# Fitting a nanobody to a Pseudofrankia regulatory protein

How does a binder grip a surface with so few polar side chains to pair with? This site on a Pseudofrankia regulatory protein consists largely of valine, alanine and threonine on strands, bordered by loops rich in glycine and proline. All structures and outcomes here are computed, and only experiments could confirm them.

Target sequence, possibly a single domain: MREIPVDPAAIVAAVVMGEPEASMYQGEHRANRDGVPLWEVQVTVAVAGSGASTLRVKVAAASAPRLTLGQPVSVVGLKALAWEMGSRHGLAFSAAEIRPVGAPAAGKRES

Starting nanobody: QVQLQESGGGLVQAGGSLRLSCAASGNSSVVLFAGWYRQAPGKEREFVAAILGEDSTLYADSVKGRFTISRDNAKNTVYLQMNSLKPEDTAVYYCASLRNGYWGQGTQVTVSS

Co-folded model of the target and the binder:
Amino acid sequence: MREIPVDPAAIVAAVVMGEPEASMYQGEHRANRDGVPLWEVQVTVAVAGSGASTLRVKVAAASAPRLTLGQPVSVVGLKALAWEMGSRHGLAFSAAEIRPVGAPAAGKRES
Amino acid sequence: QVQLQESGGGLVQAGGSLRLSCAASGNSSVVLFAGWYRQAPGKEREFVAAILGEDSTLYADSVKGRFTISRDNAKNTVYLQMNSLKPEDTAVYYCASLRNGYWGQGTQVTVSS
Repeated sequence: MREIPVDPAAIVAAVVMGEPEASMYQGEHRANRDGVPLWEVQVTVAVAGSGASTLRVKVAAASAPRLTLGQPVSVVGLKALAWEMGSRHGLAFSAAEIRPVGAPAAGKRES
Repeated sequence: QVQLQESGGGLVQAGGSLRLSCAASGNSSVVLFAGWYRQAPGKEREFVAAILGEDSTLYADSVKGRFTISRDNAKNTVYLQMNSLKPEDTAVYYCASLRNGYWGQGTQVTVSS
């Protein structure tokens, strides 16, 4: 399997499409090699000169990232992992971080 | 530099309709990646709708079927058509550029019963 880094300059916008979900295998919360829990976040990314695509992005974090539907984000260190299984193939996505961009006011305006 | 200007807010009876507009100055690509958010007094700002490029739209569950986001590229403007309004829709509505995180100043929508 090969990791393909996504050029961060090509991503012009990204928006969270729902709450993070625990990445599960056989009823257990999956973790990375360092034992950090994995989360899956659906993110729609817009690529310069192209359309938008919704990706399911894995990220390691001790607790569920605080991301909700519609949150604009920067997807830091986005990688595509090419996989093959017999005649089937596809891409899996991971990121080092999903960082809020221009976060909305935390429910209050400053005086 | 991008500036966003909301308009079209006001007072409306429950069941009524309003159309909000968000005019963007500067780069026309801003309206390709735009969203509407709202904030009621004492509450956190919440997502309403987004338009993501040419053929992708996204809505909060509370507004699906009642609200429609659209844009007019020639006018560099994003719209929110709000139908079947409820008192719970009362809020300041903000337009946002999803690329840069810029926000408009907001327009008040008040839905009376």

Numbering runs sequentially along each chain and follows no antibody scheme. Initially, the binder's Phe33 in CDR1 rests on target Val12, Ala13 and Ala46. In CDR2, Leu52 covers target Val15 and Thr44, while Leu58 meets Met17 and Leu69. In CDR3, Leu98 touches target Val15 and Arg99 touches Val12.

All mutations are in the binder. Each design is built on and compared with the incumbent, the best design so far.

## Leu58→Phe + Tyr59→Ser + Leu98→Phe + Asn100→Asp

What happens when CDR2 and CDR3 change together?

Prediction: Predicted affinity falls sharply. No reliable complex emerges to show what replaces the leucine contacts with target Met17, Leu69 and Val15. Tyr59 only grazed the target and Asn100 had no stable contact, so the two rigid rings are plausible, unproven culprits. The starting design remains the incumbent.

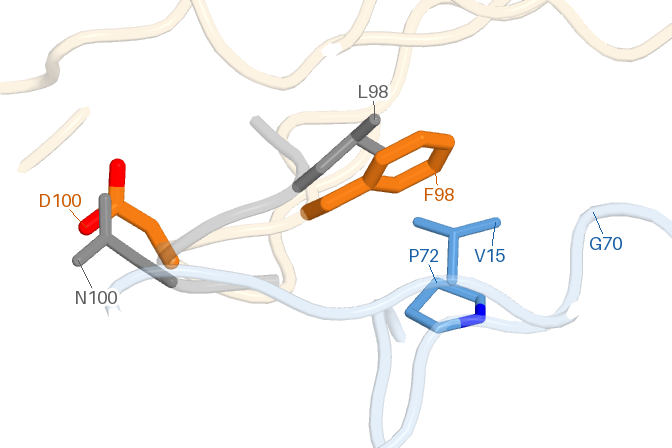
Leu98→Phe + Asn100→Asp near target Val15, Gly70 and Pro72, with old side chains gray, new ones orange and target residues blue. Here and below, any dashes link polar atoms that lie close in one sampled model; some don't hold up in repeat predictions, and the text doesn't count them.

## Leu52→Asn + Arg99→Met + Asn100→Tyr + Gly101→Asp

How does an amide at 52 fare alongside a rewritten CDR3?

Prediction: This design is far inferior by the score and is dropped. Its pose is uncertain. Asparagine may be a poor substitute for leucine against target Val15 and Thr44, but the CDR3 mutations, including replacement of the arginine on target Val12, could also contribute.

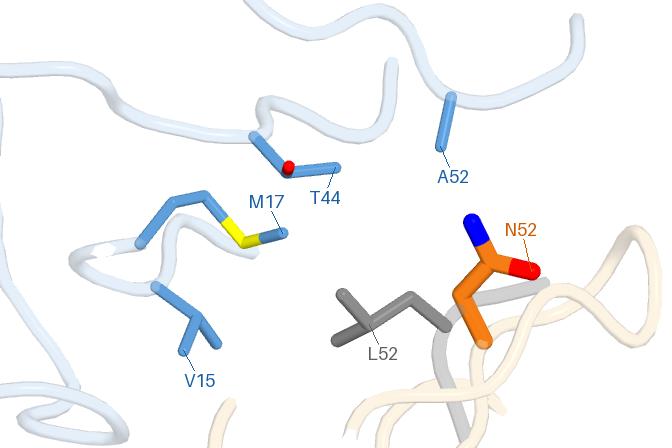
Leu52→Asn laid onto the earlier pose, near target Val15, Met17, Thr44 and Ala52.

## Phe33→Ser + Leu52→Tyr

Can position 33 give up a ring while position 52 gains one?

Prediction: The pair is predicted to be strongly deleterious and is discarded. No dependable pose is found. Serine offers little to cover target Val12, Ala13 and Ala46, and tyrosine may fit awkwardly where leucine lay on Val15 and Thr44.

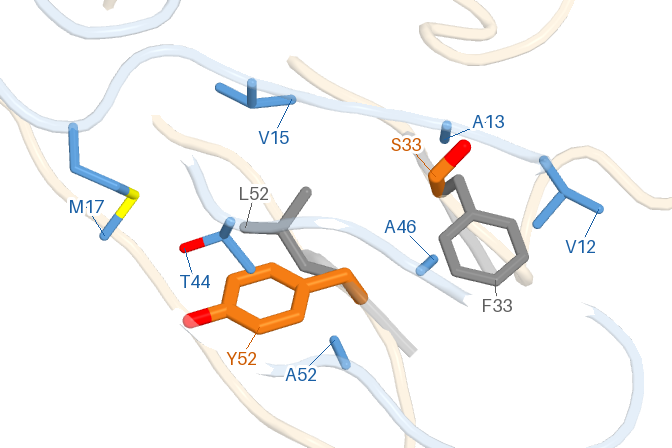
Leu52→Tyr + Phe33→Ser laid onto the earlier pose, near target Val12, Ala13, Val15, Thr44 and Ala46.

## Phe33→Leu + Leu52→Ala + Leu98→Ile + Asn100→Asp

What if three contact residues change shape but stay nonpolar?

Prediction: These mutations are predicted to diminish binding greatly, so the incumbent stands. The model cannot place the binder with confidence. Smaller side chains at 33 and 52 may leave the target's Ala13 and Val15 poorly covered, suggesting that hydrophobicity alone is insufficient.

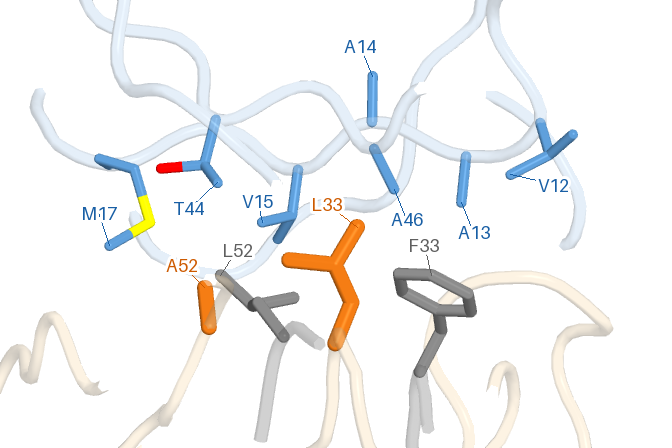
Phe33→Leu + Leu52→Ala near target Val12, Ala13, Val15, Thr44 and Ala46.

## Leu32→Asn + Phe33→Tyr

What does a more polar CDR1 do?

Prediction: Predicted affinity rises, and this design becomes the incumbent. Tyr33 covers target Val12, Ala13 and Ala46 just as phenylalanine did, while position 32 has no lasting contact before or after. The pose shifts, but the contacts do not explain the gain or assign it to either mutation.

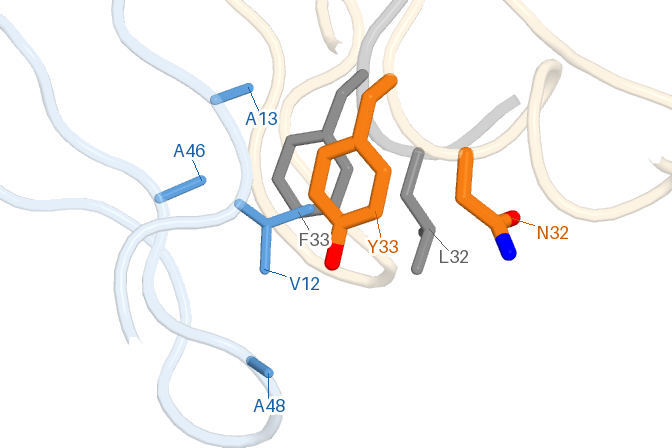
Phe33→Tyr + Leu32→Asn near target Val12, Ala13 and Ala46.

## Leu52→Glu + Leu58→Met

How do an acid and a flexible thioether compare with the CDR2 leucines?

Prediction: Predicted affinity drops steeply, and neither mutation is kept. No trustworthy pose remains. Leu52 lay against target Val15, Thr44 and Ala46, where a carboxylate would probably shed water without finding a countercharge. The effect of replacing Leu58, on target Met17, cannot be separated out.

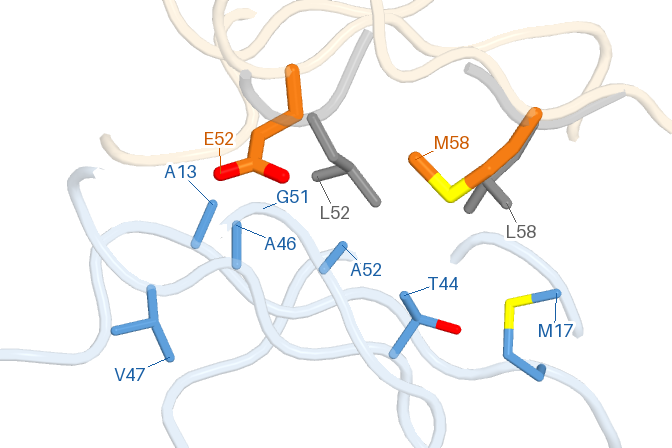
Leu52→Glu + Leu58→Met laid onto the earlier pose, near target Met17, Thr44, Ala46 and Ala52.

## Ser56→Trp + Leu58→Ile

What comes of a large ring and a leucine isomer in CDR2?

Prediction: The pair is predicted to be neutral and is not adopted. Ser56 only brushed target Gly51 and Ala52, whereas tryptophan lies on Met17, Thr44 and Ala52 in a shifted pose. Ile58 retains the contact with target Met17. More contact does not automatically mean a better design.

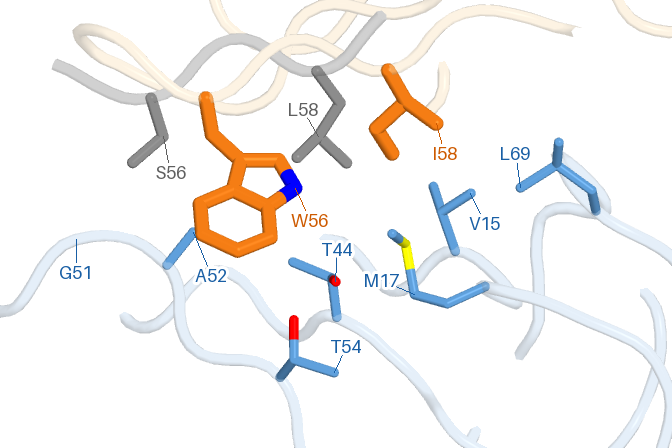
Ser56→Trp + Leu58→Ile near target Met17, Thr44, Gly51, Ala52 and Leu69.

## Arg99→Phe + Gly101→Leu

How does a more hydrophobic CDR3 fare?

Prediction: It is inferior by the score and is set aside. Phe99 takes over arginine's contact with target Val12, and Leu101 presses on target Val101, which glycine only skimmed. These contacts do not account for the loss, although the pose moves and replacing glycine may constrain the loop.

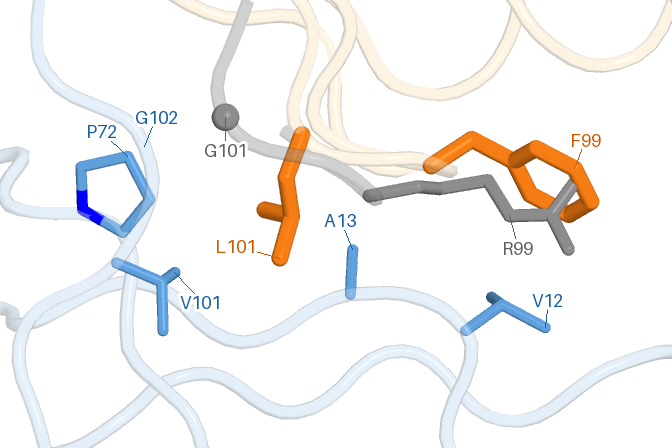
Arg99→Phe + Gly101→Leu near target Val12, Val101 and Gly102.

## Ser56→Phe + Asn100→Asp

What about phenylalanine in CDR2 with an acid in CDR3?

Prediction: The combination is predicted to boost binding and becomes the incumbent. Phe56 reaches beyond serine to cover target Met17, Thr44 and Ala52, and binder Leu58 regains target Leu69. Asp100 still only grazes target Val101 and loses asparagine's faint contact with Glu110. Added nonpolar burial may help, but tryptophan reached the same residues without a gain, and neither mutation is tested alone.

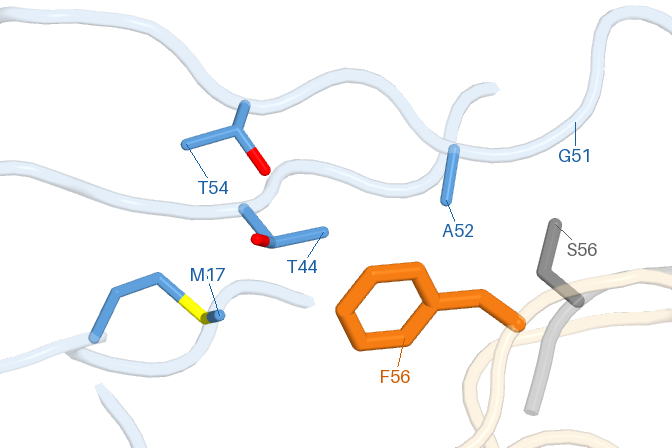
Ser56→Phe near target Met17, Thr44 and Ala52.

## Tyr33→Asp + Leu52→Gln

What follows when both positions take polar, nonaromatic side chains?

Prediction: The result is far inferior by the score, leaving the incumbent in place. The pose is unresolved. An acid facing target Val12, Ala13 and Ala46, and an amide facing Val15 and Thr44, would probably be costly to bury where tyrosine and leucine sat.

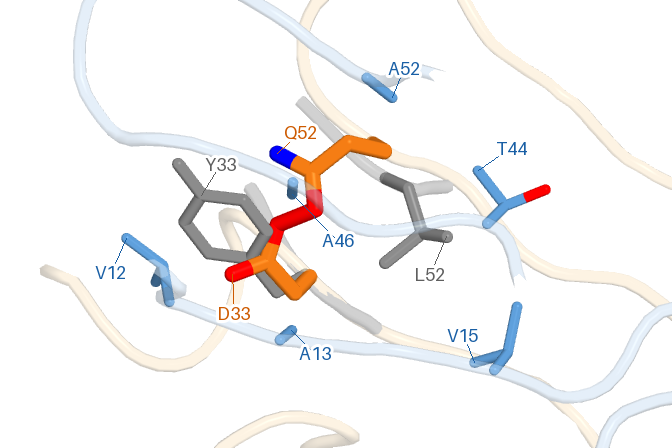
Leu52→Gln + Tyr33→Asp laid onto the earlier pose, near target Val12, Ala13, Val15, Thr44 and Ala46.

## Val30→Ser + Leu98→Gln

How do polar replacements in CDR1 and CDR3 compare?

Prediction: Predicted affinity holds about steady, and the incumbent stays. Position 30 has no persistent contact in either form. Despite a shift in pose, Gln98 touches target Val15 and Pro72 as leucine did, perhaps using the nonpolar stem of its side chain.

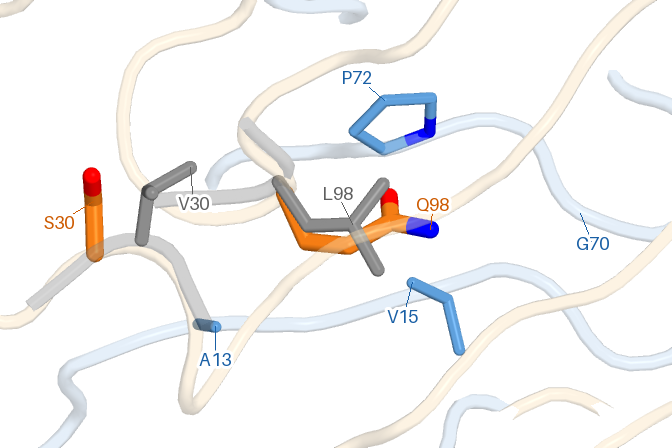
Leu98→Gln + Val30→Ser near target Val15, Gly70 and Pro72.

## Leu58→Ile + Leu98→Gln

What if that glutamine is paired with isoleucine in CDR2?

Prediction: The design is roughly equal by the score and is not carried forward. Ile58 keeps target Met17 and trades Leu69 for Val15, while Gln98 keeps target Val15 but loses Pro72. Both positions seem to allow some rearrangement.

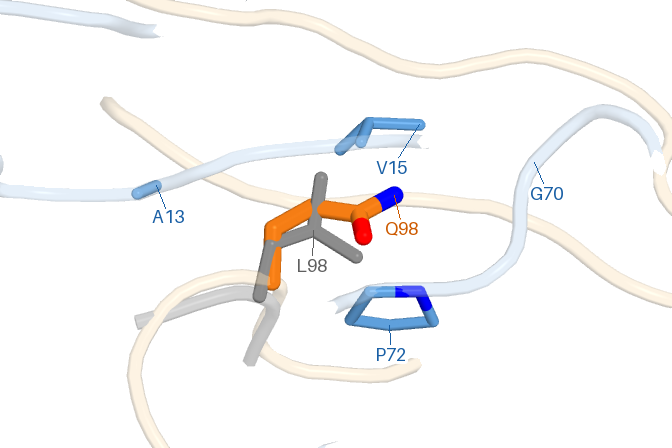
Leu98→Gln near target Val15, Gly70 and Pro72.

## Tyr33→Asn + Leu52→Phe + Phe56→Ala + Gly101→Asp

What happens when two rings are removed and another is introduced?

Prediction: The set is predicted to be highly deleterious and is rejected. In a shifted pose, Asn33 retains only target Ala13, Phe52 exchanges Val15 for Ala52, and Ala56 loses Met17 and Thr44. Asp101 settles against target Gly102, and binder Arg99 gains a hydrogen bond to the Val12 backbone, but these apparently cannot offset the lost packing.

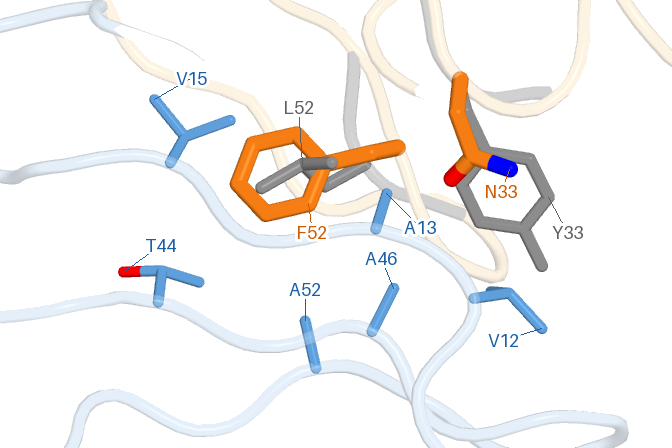
Leu52→Phe + Tyr33→Asn near target Val12, Ala13, Val15, Thr44, Ala46 and Ala52.

## Leu98→Met + Gly101→Ala

Do conservative substitutions in CDR3 matter?

Prediction: They are predicted to leave binding about the same and are not retained. The pose moves, yet methionine, similarly sized and nonpolar, preserves leucine's contacts with target Val15 and Pro72. Ala101 only brushes target Gly102, where glycine brushed Val101 as well.

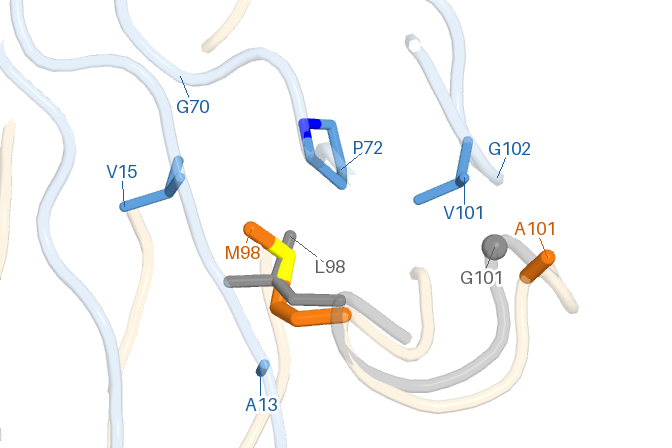
Leu98→Met + Gly101→Ala near target Val15, Pro72, Val101 and Gly102.

## Tyr33→Gln + Phe56→Thr

How do glutamine and threonine compare with the two rings?

Prediction: The exchange is predicted to be neutral, so the incumbent continues. Gln33 keeps target Val12 and Ala13 but loses Ala46, and Thr56 retains only Ala52. As the pose shifts, binder Leu58 moves from target Leu69 to Thr44, possibly compensating. Neither ring appears indispensable here.

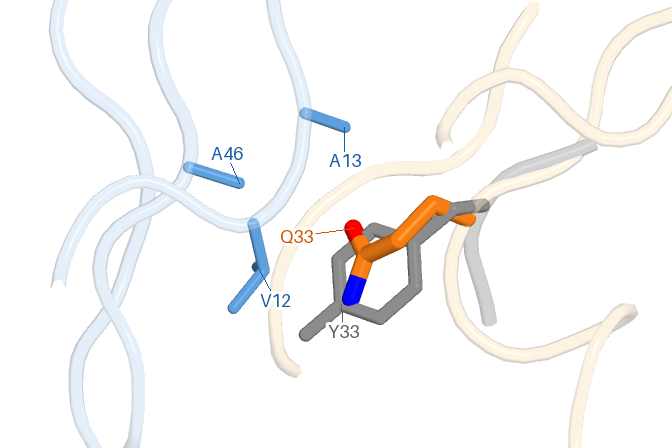
Tyr33→Gln near target Val12, Ala13 and Ala46.

## Val30→Ser + Val31→Ile + Ala34→Val + Leu98→Gln

What do two more CDR1 mutations add to a pair already tried?

Prediction: The design is superior by the score and becomes the incumbent. Positions 30, 31 and 34 make no steady contact before or after, yet the pose changes. Binder Tyr33 leaves target Val12, Ala13 and Ala46 for Val15 and a hydrogen bond to the Gly70 backbone, while Asn32 takes up Val12. Position 98 gives up target Val15 and Pro72 for a backbone-to-backbone hydrogen bond with Gly102.

Since Val30→Ser + Leu98→Gln was neutral on the same incumbent, the gain appears to need Val31→Ile, Ala34→Val or both, perhaps to reposition CDR1.

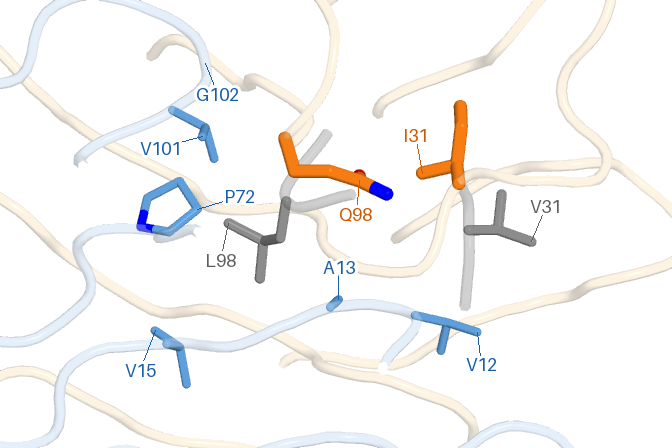
Leu98→Gln + Val31→Ile near target Val12, Val15, Pro72 and Gly102.

## Tyr33→Trp + Gly101→Ala

What does a larger ring at 33 do alongside alanine in CDR3?

Prediction: Predicted affinity falls a long way, and the incumbent stands. Trp33 still lies on target Val15 and Pro72 and touches Gly70, but the hydrogen bond is gone. Binder Leu52 loses target Ala14 and Val15, and Leu58 also loses Val15. Position 101 remains peripheral. Alanine there was tolerated in an earlier design, so suspicion falls on the bulky indole, which lacks tyrosine's hydroxyl.

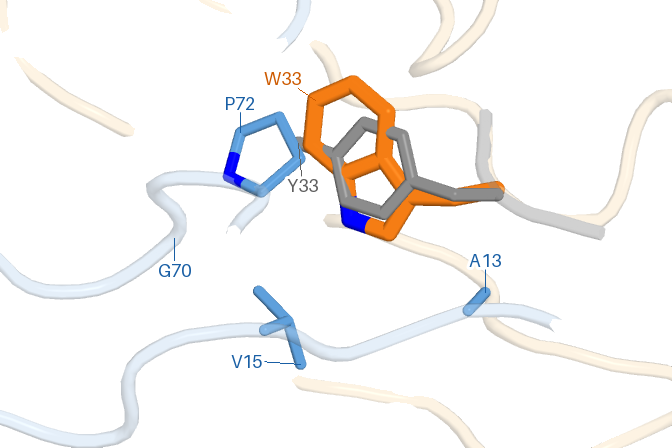
Tyr33→Trp near target Val15, Gly70 and Pro72.

## The overall best design

The best design carries Val30→Ser + Val31→Ile + Leu32→Asn + Phe33→Tyr + Ala34→Val + Ser56→Phe + Leu98→Gln + Asn100→Asp. It is far superior to the start by the score, and its interface is modelled with confidence.

Its sequence: QVQLQESGGGLVQAGGSLRLSCAASGNSSSINYVGWYRQAPGKEREFVAAILGEDFTLYADSVKGRFTISRDNAKNTVYLQMNSLKPEDTAVYYCASQRDGYWGQGTQVTVSS

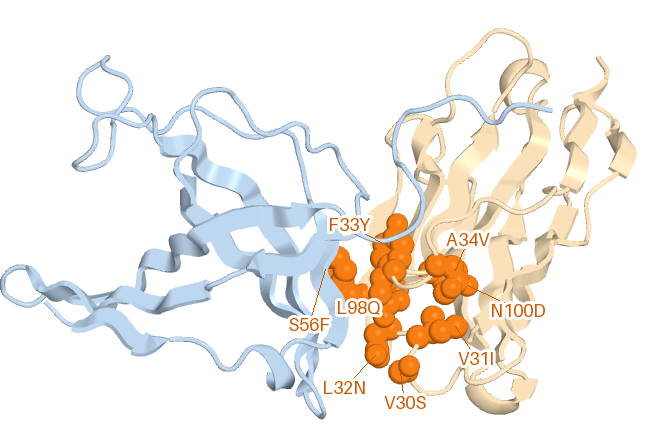
The whole final complex, with the target pale blue, the binder pale orange and side chains that differ from the start as orange spheres.

## What this target wants from a binder

The predictions favor a close-fitting nonpolar center. Binder Leu52 spans target Ala13, Ala14, Val15, Thr44 and Ala46, and every design replacing it fares far worse, although each carries other mutations too. Beside it, Phe56 covers target Met17, Thr44 and Ala52, and Leu58 covers Val15, Met17 and Leu69. These two positions are more forgiving, with neutral designs carrying threonine or tryptophan at 56 and isoleucine at 58.

The modelled hydrogen bonds go to the target's backbone. Tyrosine suits binder position 33, packing on target Val15 and Pro72 while bonding to Gly70, as framework Tyr37 also does. Binder Gln98 and Asp100 bond to target Gly102 and Ala103 through their own backbones, so loop geometry may matter more there than side-chain identity. The unchanged framework rings Phe47 and Trp103 add packing on the target's loops.

The predictions argue against replacing Leu52, putting a short polar side chain or tryptophan at 33, or adding hydrophobic bulk at 99 and 101 together. They also favor exploring CDR1 positions that make no direct contact, since these may determine how their neighbors meet the target.